# A minibinder on the strand surface of an IS200-like transposase domain

The binder covers a patch of β-strands and an adjoining loop on its target, Transposase IS200-like domain-containing protein. The patch mixes nonpolar side chains with histidines and exposed backbone, and the 94-residue binder lays its first two helices across it. Every structure and every effect on binding described here is a computational prediction, not a measurement.

Target sequence: MPRTPRLDITGAAQHVVQRGNDRQACFFRELDYLRYLQELREAALKLDCRVHAYVLMTNHVHLLVTPGTAGAIGRLMQTVGRRYVRALNDTLGRKQGSE

Starting binder, the first lead: QIIPLKMLVGQVAKLLVEYFSSGDYKEGLSVAEEAIKLIEKQKLSKEEKIELADKFRETFLETIEKSNLSKKEKERLVKIEKKIYKRMLKKINQ

This is the structural model for those sequences.
């Protein structure tokens, strides 16, 4: 049985909450929020998800999303999470002493 | 706790004005339905849920007022907002 078959109501908006690991911060600087939104926009386009609203908190995210295909919300969240963490790690490794 | 949800319902209210004013009623109704359920299902007091519904209403009406829509279009959107708000209160008070 798939892990989350519940998110397959295509064409209907759904509220999604995603938390950071171990309740640690997901966002550290203003640029981190912009990068997350960039990844979200790109993945939503590719996966046929329409993002209606979002709130980015330091340790979690709220989205209101309509999936165009079955399972698209799950794939969206997995893709954005993976790409954002990769981008965050690159930024943290390349910061030049600001803050 | 309630602050992130207030921000979310405010964004939803602004978006719904856009959907209903542009004729995207199918999407607008779907998003409105989810907003009603979102508020109802929170583990919050009735008073806090009313605060969310009030934030939604306040933002919706403010967005209409600041728009460049005609008076007739604004009046139509106000009627839509009243129906959504009434449903929110009904669900909260059940």
């Amino acid at each position: 049985m798939p892990r989350t078959p519940r998110l397959d109501i295509t064409g209907a908006a759904q509220h999604v909450v995603q938390r950071g690991n171990d309740r640690q911060a997901c966002f550290f600087r203003e640029l981190d929020y912009l990068r997350y939104l960039q990844e979200l926009r790109e993945a939503a386009l590719k996966l046929d998800c329409r993002v209606h609203a979002y709130v980015l908190m330091t340790n979690h995210v709220h989205l209101l999303v309509t999936p165009g295909t079955a399972g698209a919300i799950g794939r969206l969240m997995q893709t954005v999470g993976r790409r954002y963490v990769r981008a965050l790690n690159d930024t943290l490794g390349r910061k030049q002493g600001s803050e | 706790q309630i602050i992130p949800l207030k921000m979310l319902v405010g964004q939803v209210a602004k978006l719904l004005v856009e959907y209903f004013s542009s004729g995207d009623y199918k999407e607008g109704l779907s998003v409105a339905e989810e907003a009603i359920k979102l508020i109802e299902k929170q583990k919050l007091s009735k008073e806090e849920k009313i605060e969310l519904a009030d934030k939604f209403r306040e933002t919706f009406l403010e967005t209409i007022e600041k728009s460049n829509l005609s008076k007739k279009e604004k009046e139509r959107l106000v009627k839509i907002e009243k129906k959504i708000y009434k449903r929110m209160l009904k669900k909260i008070n059940q």

## Helix 2 and the start of helix 1

The Leu5→Arg + Glu34→Phe mutant is predicted to bind far worse than the starting design. Leu5, on helix 1, only grazes target His62, while Glu34, on helix 2, rests against target Ala13, Gln14 and Leu64 and hydrogen-bonds to the His15 backbone. The mutant cannot be placed reliably, and either change could be responsible.

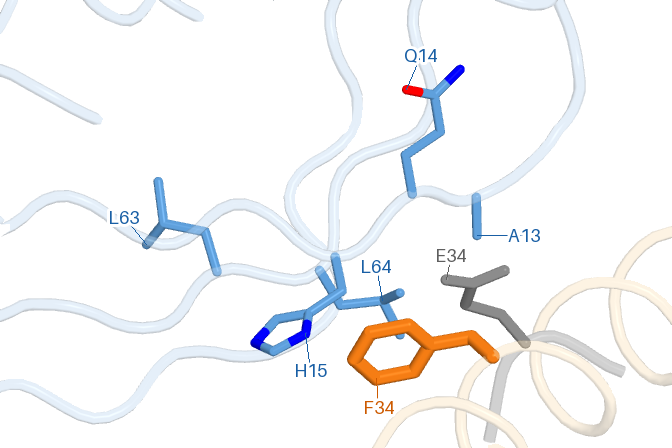
Glu34→Phe near target Ala13, Gln14, His15 and Leu64, with the old side chain gray, the new one orange and target residues blue. Only one of the repeated predictions is pictured each time, with dashes for its possible hydrogen bonds; the text follows the consensus of the predictions, so the two can differ.

With Pro4→Lys, the complex is expected to form far less readily. Pro4, early in helix 1, lies against target Met57. No dependable pose emerges with lysine, whose long, charged chain is probably a poor substitute for a compact nonpolar ring.

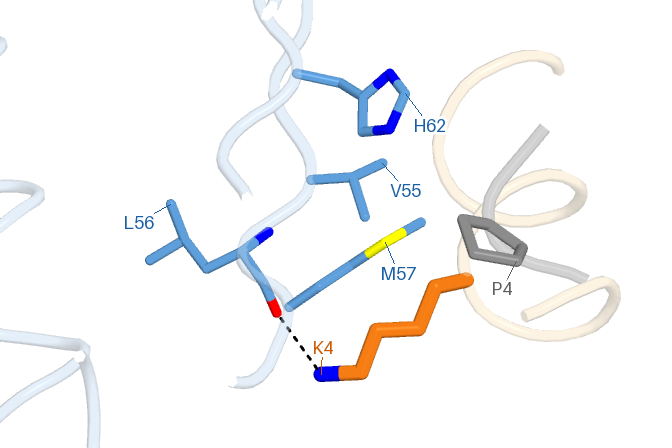
Pro4→Lys near target Val55, Met57 and His62.

Predicted binding under Glu40→Met is impaired. Glu40, on helix 2, has no consistent contact with the target, and the mutant's placement is uncertain, so the contacts do not explain the loss.

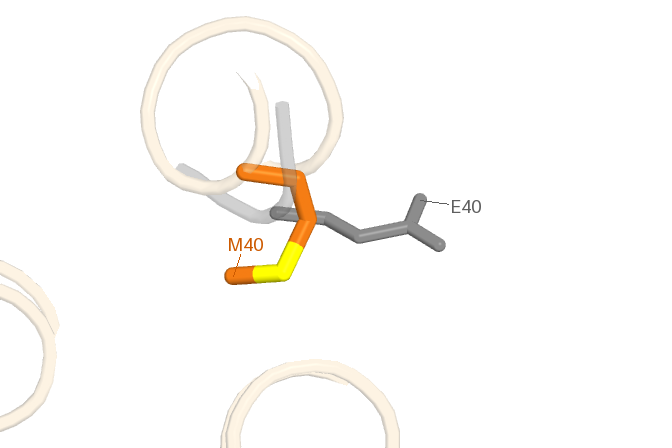
Glu40→Met, with no target residue close enough to draw.

For Leu38→Gln, computed binding is weaker than that of the current lead. Leu38, on helix 2, leans on target His15. The mutant has no reliable pose, but a polar amide plausibly covers that histidine less well than leucine does.

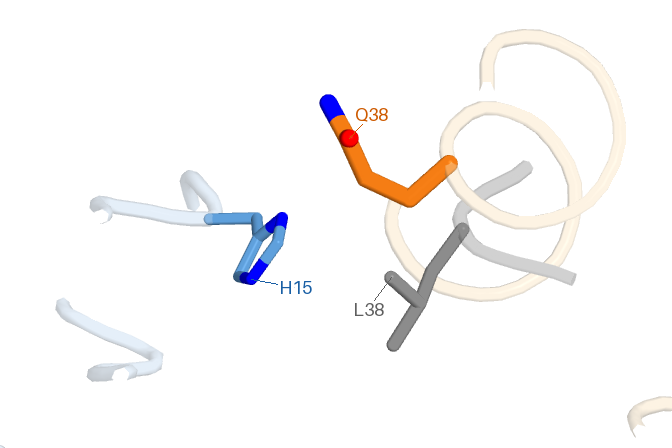
Leu38→Gln beside target His15.

The Glu34→Gly mutant is predicted to bind better and becomes the current lead. Glycine gives up the hydrogen bond to the target His15 backbone and only brushes Ala13 and Leu64. Elsewhere, binder Ser30 gains a hydrogen bond to the backbone of target Gly11, while binder Glu27 loses its bond to target Thr66. Removing the side chain may let helix 2 settle better against the loop, or spare the cost of partly burying a charge.

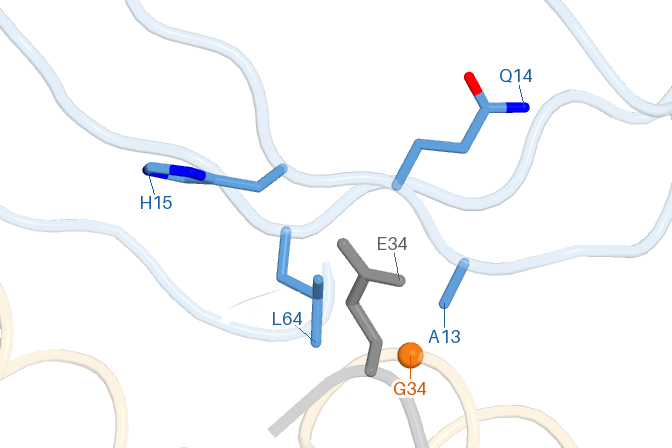
Glu34→Gly near target Ala13, Gln14, His15 and Leu64.

## The strands around target His52 and the adjoining loop

With Leu8→Phe + Ser30→Asp, the complex is expected to form far less readily than with the current lead. Leu8, on helix 1, nestles among target Ala53, Tyr54, Val55 and His62, and Ser30 bonds to the target loop. Crowding on the strands or a charge beside the loop backbone could each hurt, but there is no trustworthy pose to consult.

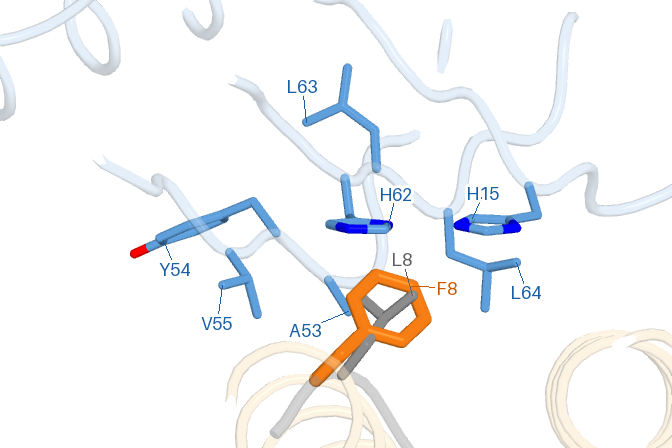
Leu8→Phe among target Ala53, Tyr54, Val55 and His62.

Modelled binding under Glu27→Tyr is impaired. Glu27, on helix 2, forms a salt bridge with target Arg50. Tyrosine instead hydrogen-bonds to that arginine and lies against it and target His52, which apparently does not make up for the lost charge pair.

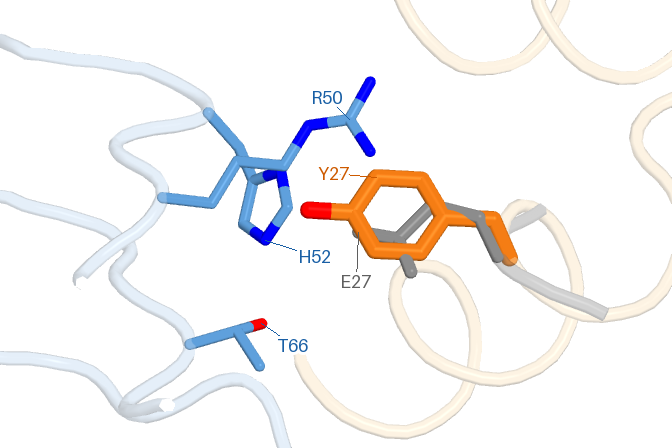
Glu27→Tyr near target Arg50, His52 and Thr66.

For Leu15→Thr + Tyr25→Glu, predicted binding is far stronger than that of the current lead, and both changes are carried forward alongside Gly34. On helix 1, Leu15 simply rests against target His52; threonine keeps that contact and adds a hydrogen bond to the histidine's backbone. Binder position 25, on helix 2, has no lasting target contact before or after. The new bond is an appealing explanation, but neither change is tested alone, and an indirect effect of Glu25 remains possible.

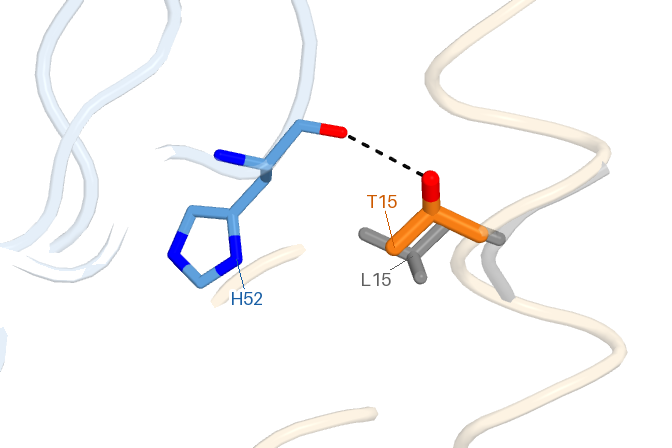
Leu15→Thr beside target His52.

The Glu27→Thr + Ser30→Phe mutant is predicted to bind far worse than this new lead. Thr27 hydrogen-bonds to target Arg50 but loses the salt bridge and the packing against Arg50 and His52. Phe30 only skims target Thr10 and Ala13, and the bond to the Gly11 backbone is gone. Helix 2 seems to lose its polar anchoring, though each change's share is unknown.

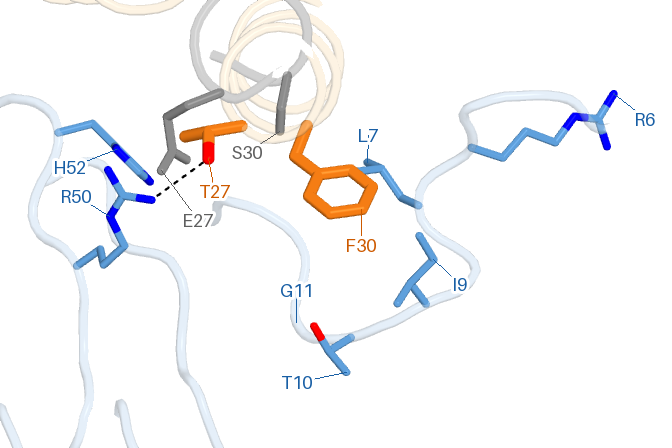
Glu27→Thr + Ser30→Phe near target Thr10, Gly11, Arg50 and His52.

## Helix 1 over target Val55 and Met57

With Leu8→Phe alone, the complex is expected to form less readily. The ring keeps leucine's contacts with target Ala53, Tyr54, Val55 and His62 and also reaches His15, Leu63 and Leu64. Touching more of the target does not guarantee a better fit, and the ring may be too bulky here.

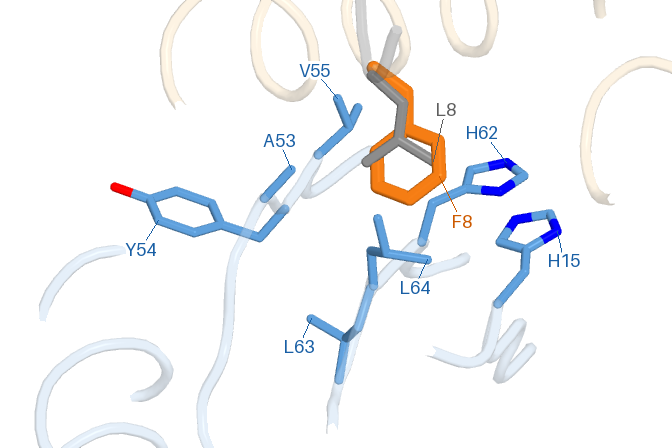
Leu8→Phe near target His15, Ala53, Val55, His62 and Leu64.

Computed binding under Pro4→Ile is severely impaired. Isoleucine retains the contact with target Met57 and adds Val55 and His62, so lost packing is not the explanation. Proline's small size, or the way it restrains the backbone at the start of a helix, may matter more.

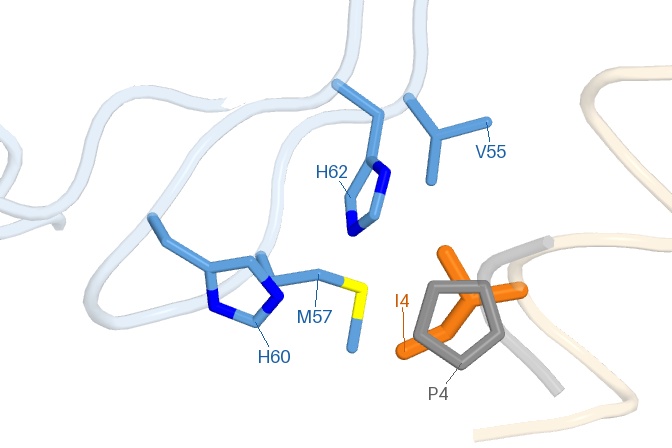
Pro4→Ile near target Val55, Met57, His60 and His62.

For Leu8→Met + Val12→Leu, predicted binding is far weaker than that of the current lead. Met8 loses target Tyr54 and picks up Leu63 and Leu64. A helical turn away, Val12 sits against target Leu64, and its replacement extends to His52 and Ala53 as well. Either longer side chain could disturb the seating of helix 1.

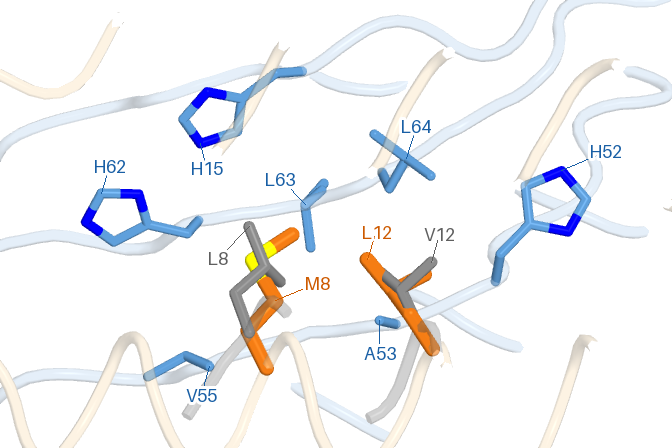
Leu8→Met + Val12→Leu near target His52, Ala53, Val55, His62 and Leu64.

The Pro4→Tyr mutant is predicted to bind far worse. Tyrosine meets target Met57 just as proline does, so the contacts offer no reason. The result again suggests that the proline's shape or rigidity is what counts.

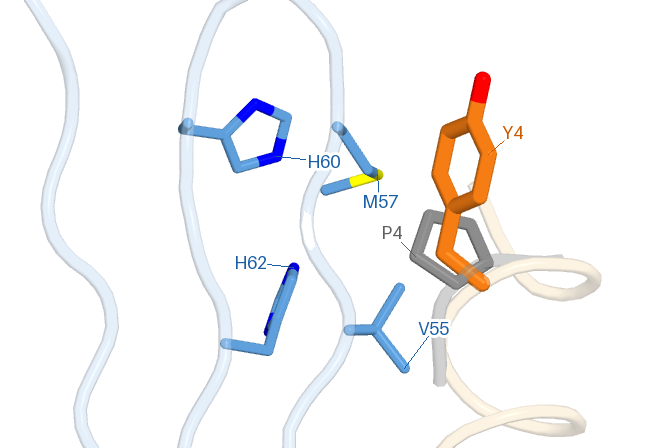
Pro4→Tyr near target Val55, Met57, His60 and His62.

## The face shared by both helices

With Val31→Trp, the complex is expected to form far less readily. Val31, on helix 2, presses on target His52, as do binder Thr15, Tyr19 and Glu27. The mutant finds no convincing pose, probably because this crowded spot has no room for an indole.

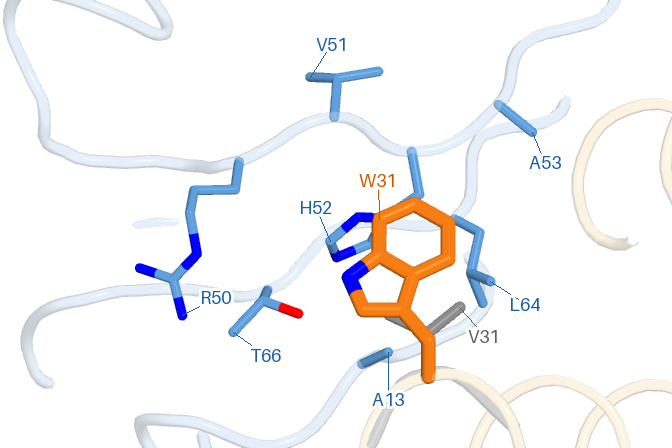
Val31→Trp, laid onto the earlier design's pose, near target Arg50, His52, Leu64 and Thr66.

Modelled binding under Met7→Ala + Val12→Phe is greatly impaired. In the current lead, these helix 1 residues cover target Val55 and Leu64, respectively. Alanine may leave a gap and phenylalanine may overfill its site, but the mutant's position is unresolved and the effects cannot be separated.

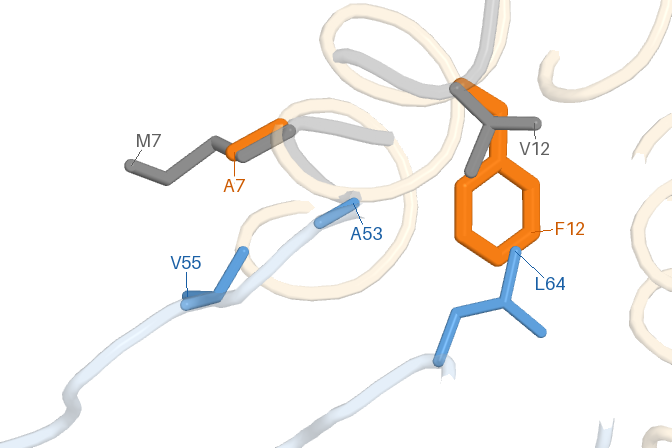
Met7→Ala + Val12→Phe near target Ala53, Val55 and Leu64.

For Val12→Gly + Gly34→Tyr, computed binding is far weaker than that of the current lead, with no reliable pose. Gly12 removes a side chain that meets target Leu64 and may loosen helix 1. Tyr34 puts a large ring where glycine just brushes target Ala13 and Leu64. Either could account for the loss.

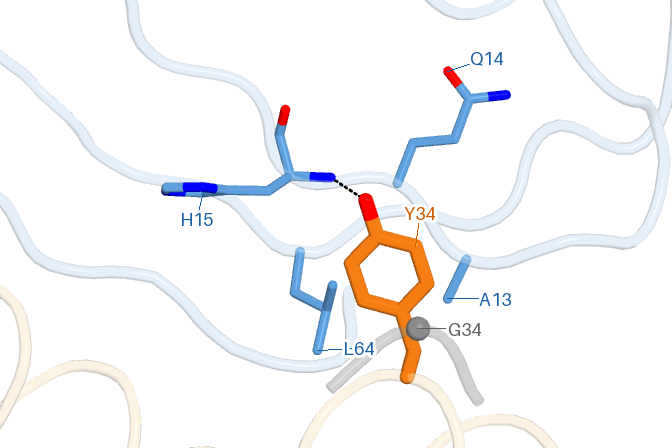
Gly34→Tyr near target Ala13, Gln14, His15 and Leu64.

The Pro4→Ala + Leu38→Gln mutant is predicted to bind far worse and cannot be placed with confidence. It alters the binder's partners for target Met57 and His15. Leu38→Gln is already unfavorable alone in the starting design, so the loss cannot be pinned on alanine.

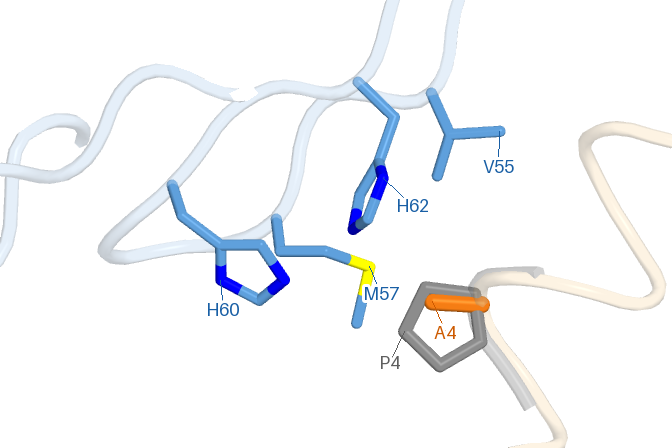
Pro4→Ala, laid onto the earlier design's pose, near target Val55, Met57, His60 and His62.

With Leu8→Tyr + Thr15→Val, the complex is expected to form far less readily, and its arrangement is uncertain. Tyrosine may crowd leucine's site by target Val55 and His62. Valine resembles threonine in shape but has no hydroxyl to offer the target His52 backbone. Because the changes come together, the mutant does not establish what that bond is worth.

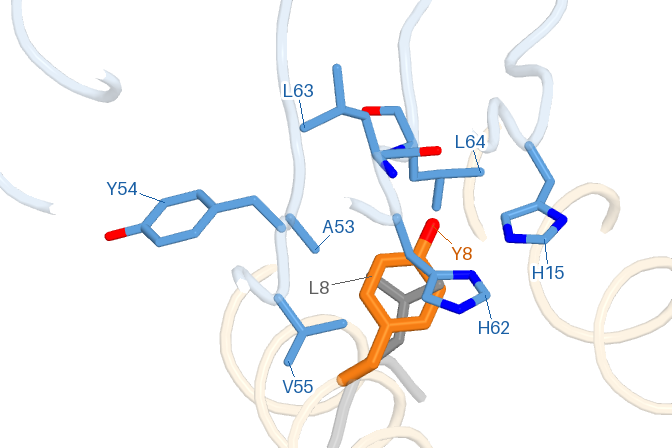
Leu8→Tyr among target Ala53, Tyr54, Val55 and His62.

## The whole interface

The best design carries Leu15→Thr + Tyr25→Glu + Glu34→Gly. It is predicted to bind far better than the starting binder, and its interface is modelled with confidence.

Final binder: QIIPLKMLVGQVAKTLVEYFSSGDEKEGLSVAEGAIKLIEKQKLSKEEKIELADKFRETFLETIEKSNLSKKEKERLVKIEKKIYKRMLKKINQ

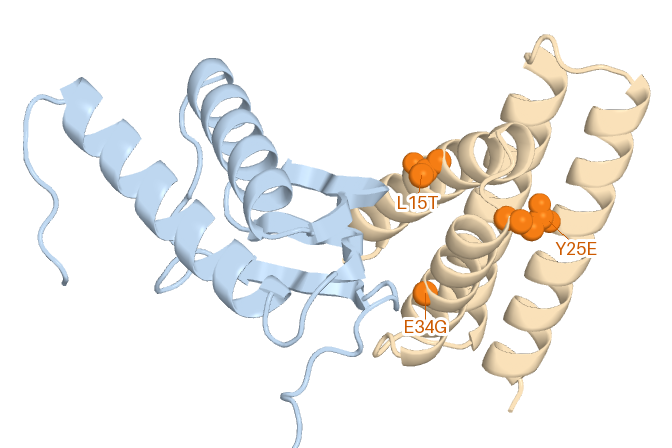
The final complex, with the target pale blue, the binder pale orange and side chains that differ from the start as orange spheres.

On helix 1, the predictions favor nonpolar side chains of moderate size: Pro4 on target Met57, Met7 on Val55, Leu8 among Ala53, Tyr54, Val55 and His62, and Val12 on Leu64. Helix 2 continues the pattern with Val31 on target His52 and Leu38 on His15, while glycine is preferred to glutamate at binder position 34.

The favored polar contacts often use the target's backbone, with binder Gln11, Thr15 and Ser30 bonding to target Tyr54, His52 and Gly11, respectively. Binder Tyr19 also hydrogen-bonds to target His52, and binder position 27 suits an acid that pairs with target Arg50. Thr15 and Glu25 are best kept together until tested apart.

The predictions argue against replacing binder Pro4, removing the charge at position 27, making position 38 polar, or putting large rings at positions 8 and 31. Aromatics at binder positions 12, 30 and 34 are also suspect, though they appear only in paired changes. Overall, the modelled surface rewards a close fit from compact side chains more than extra contact from large ones.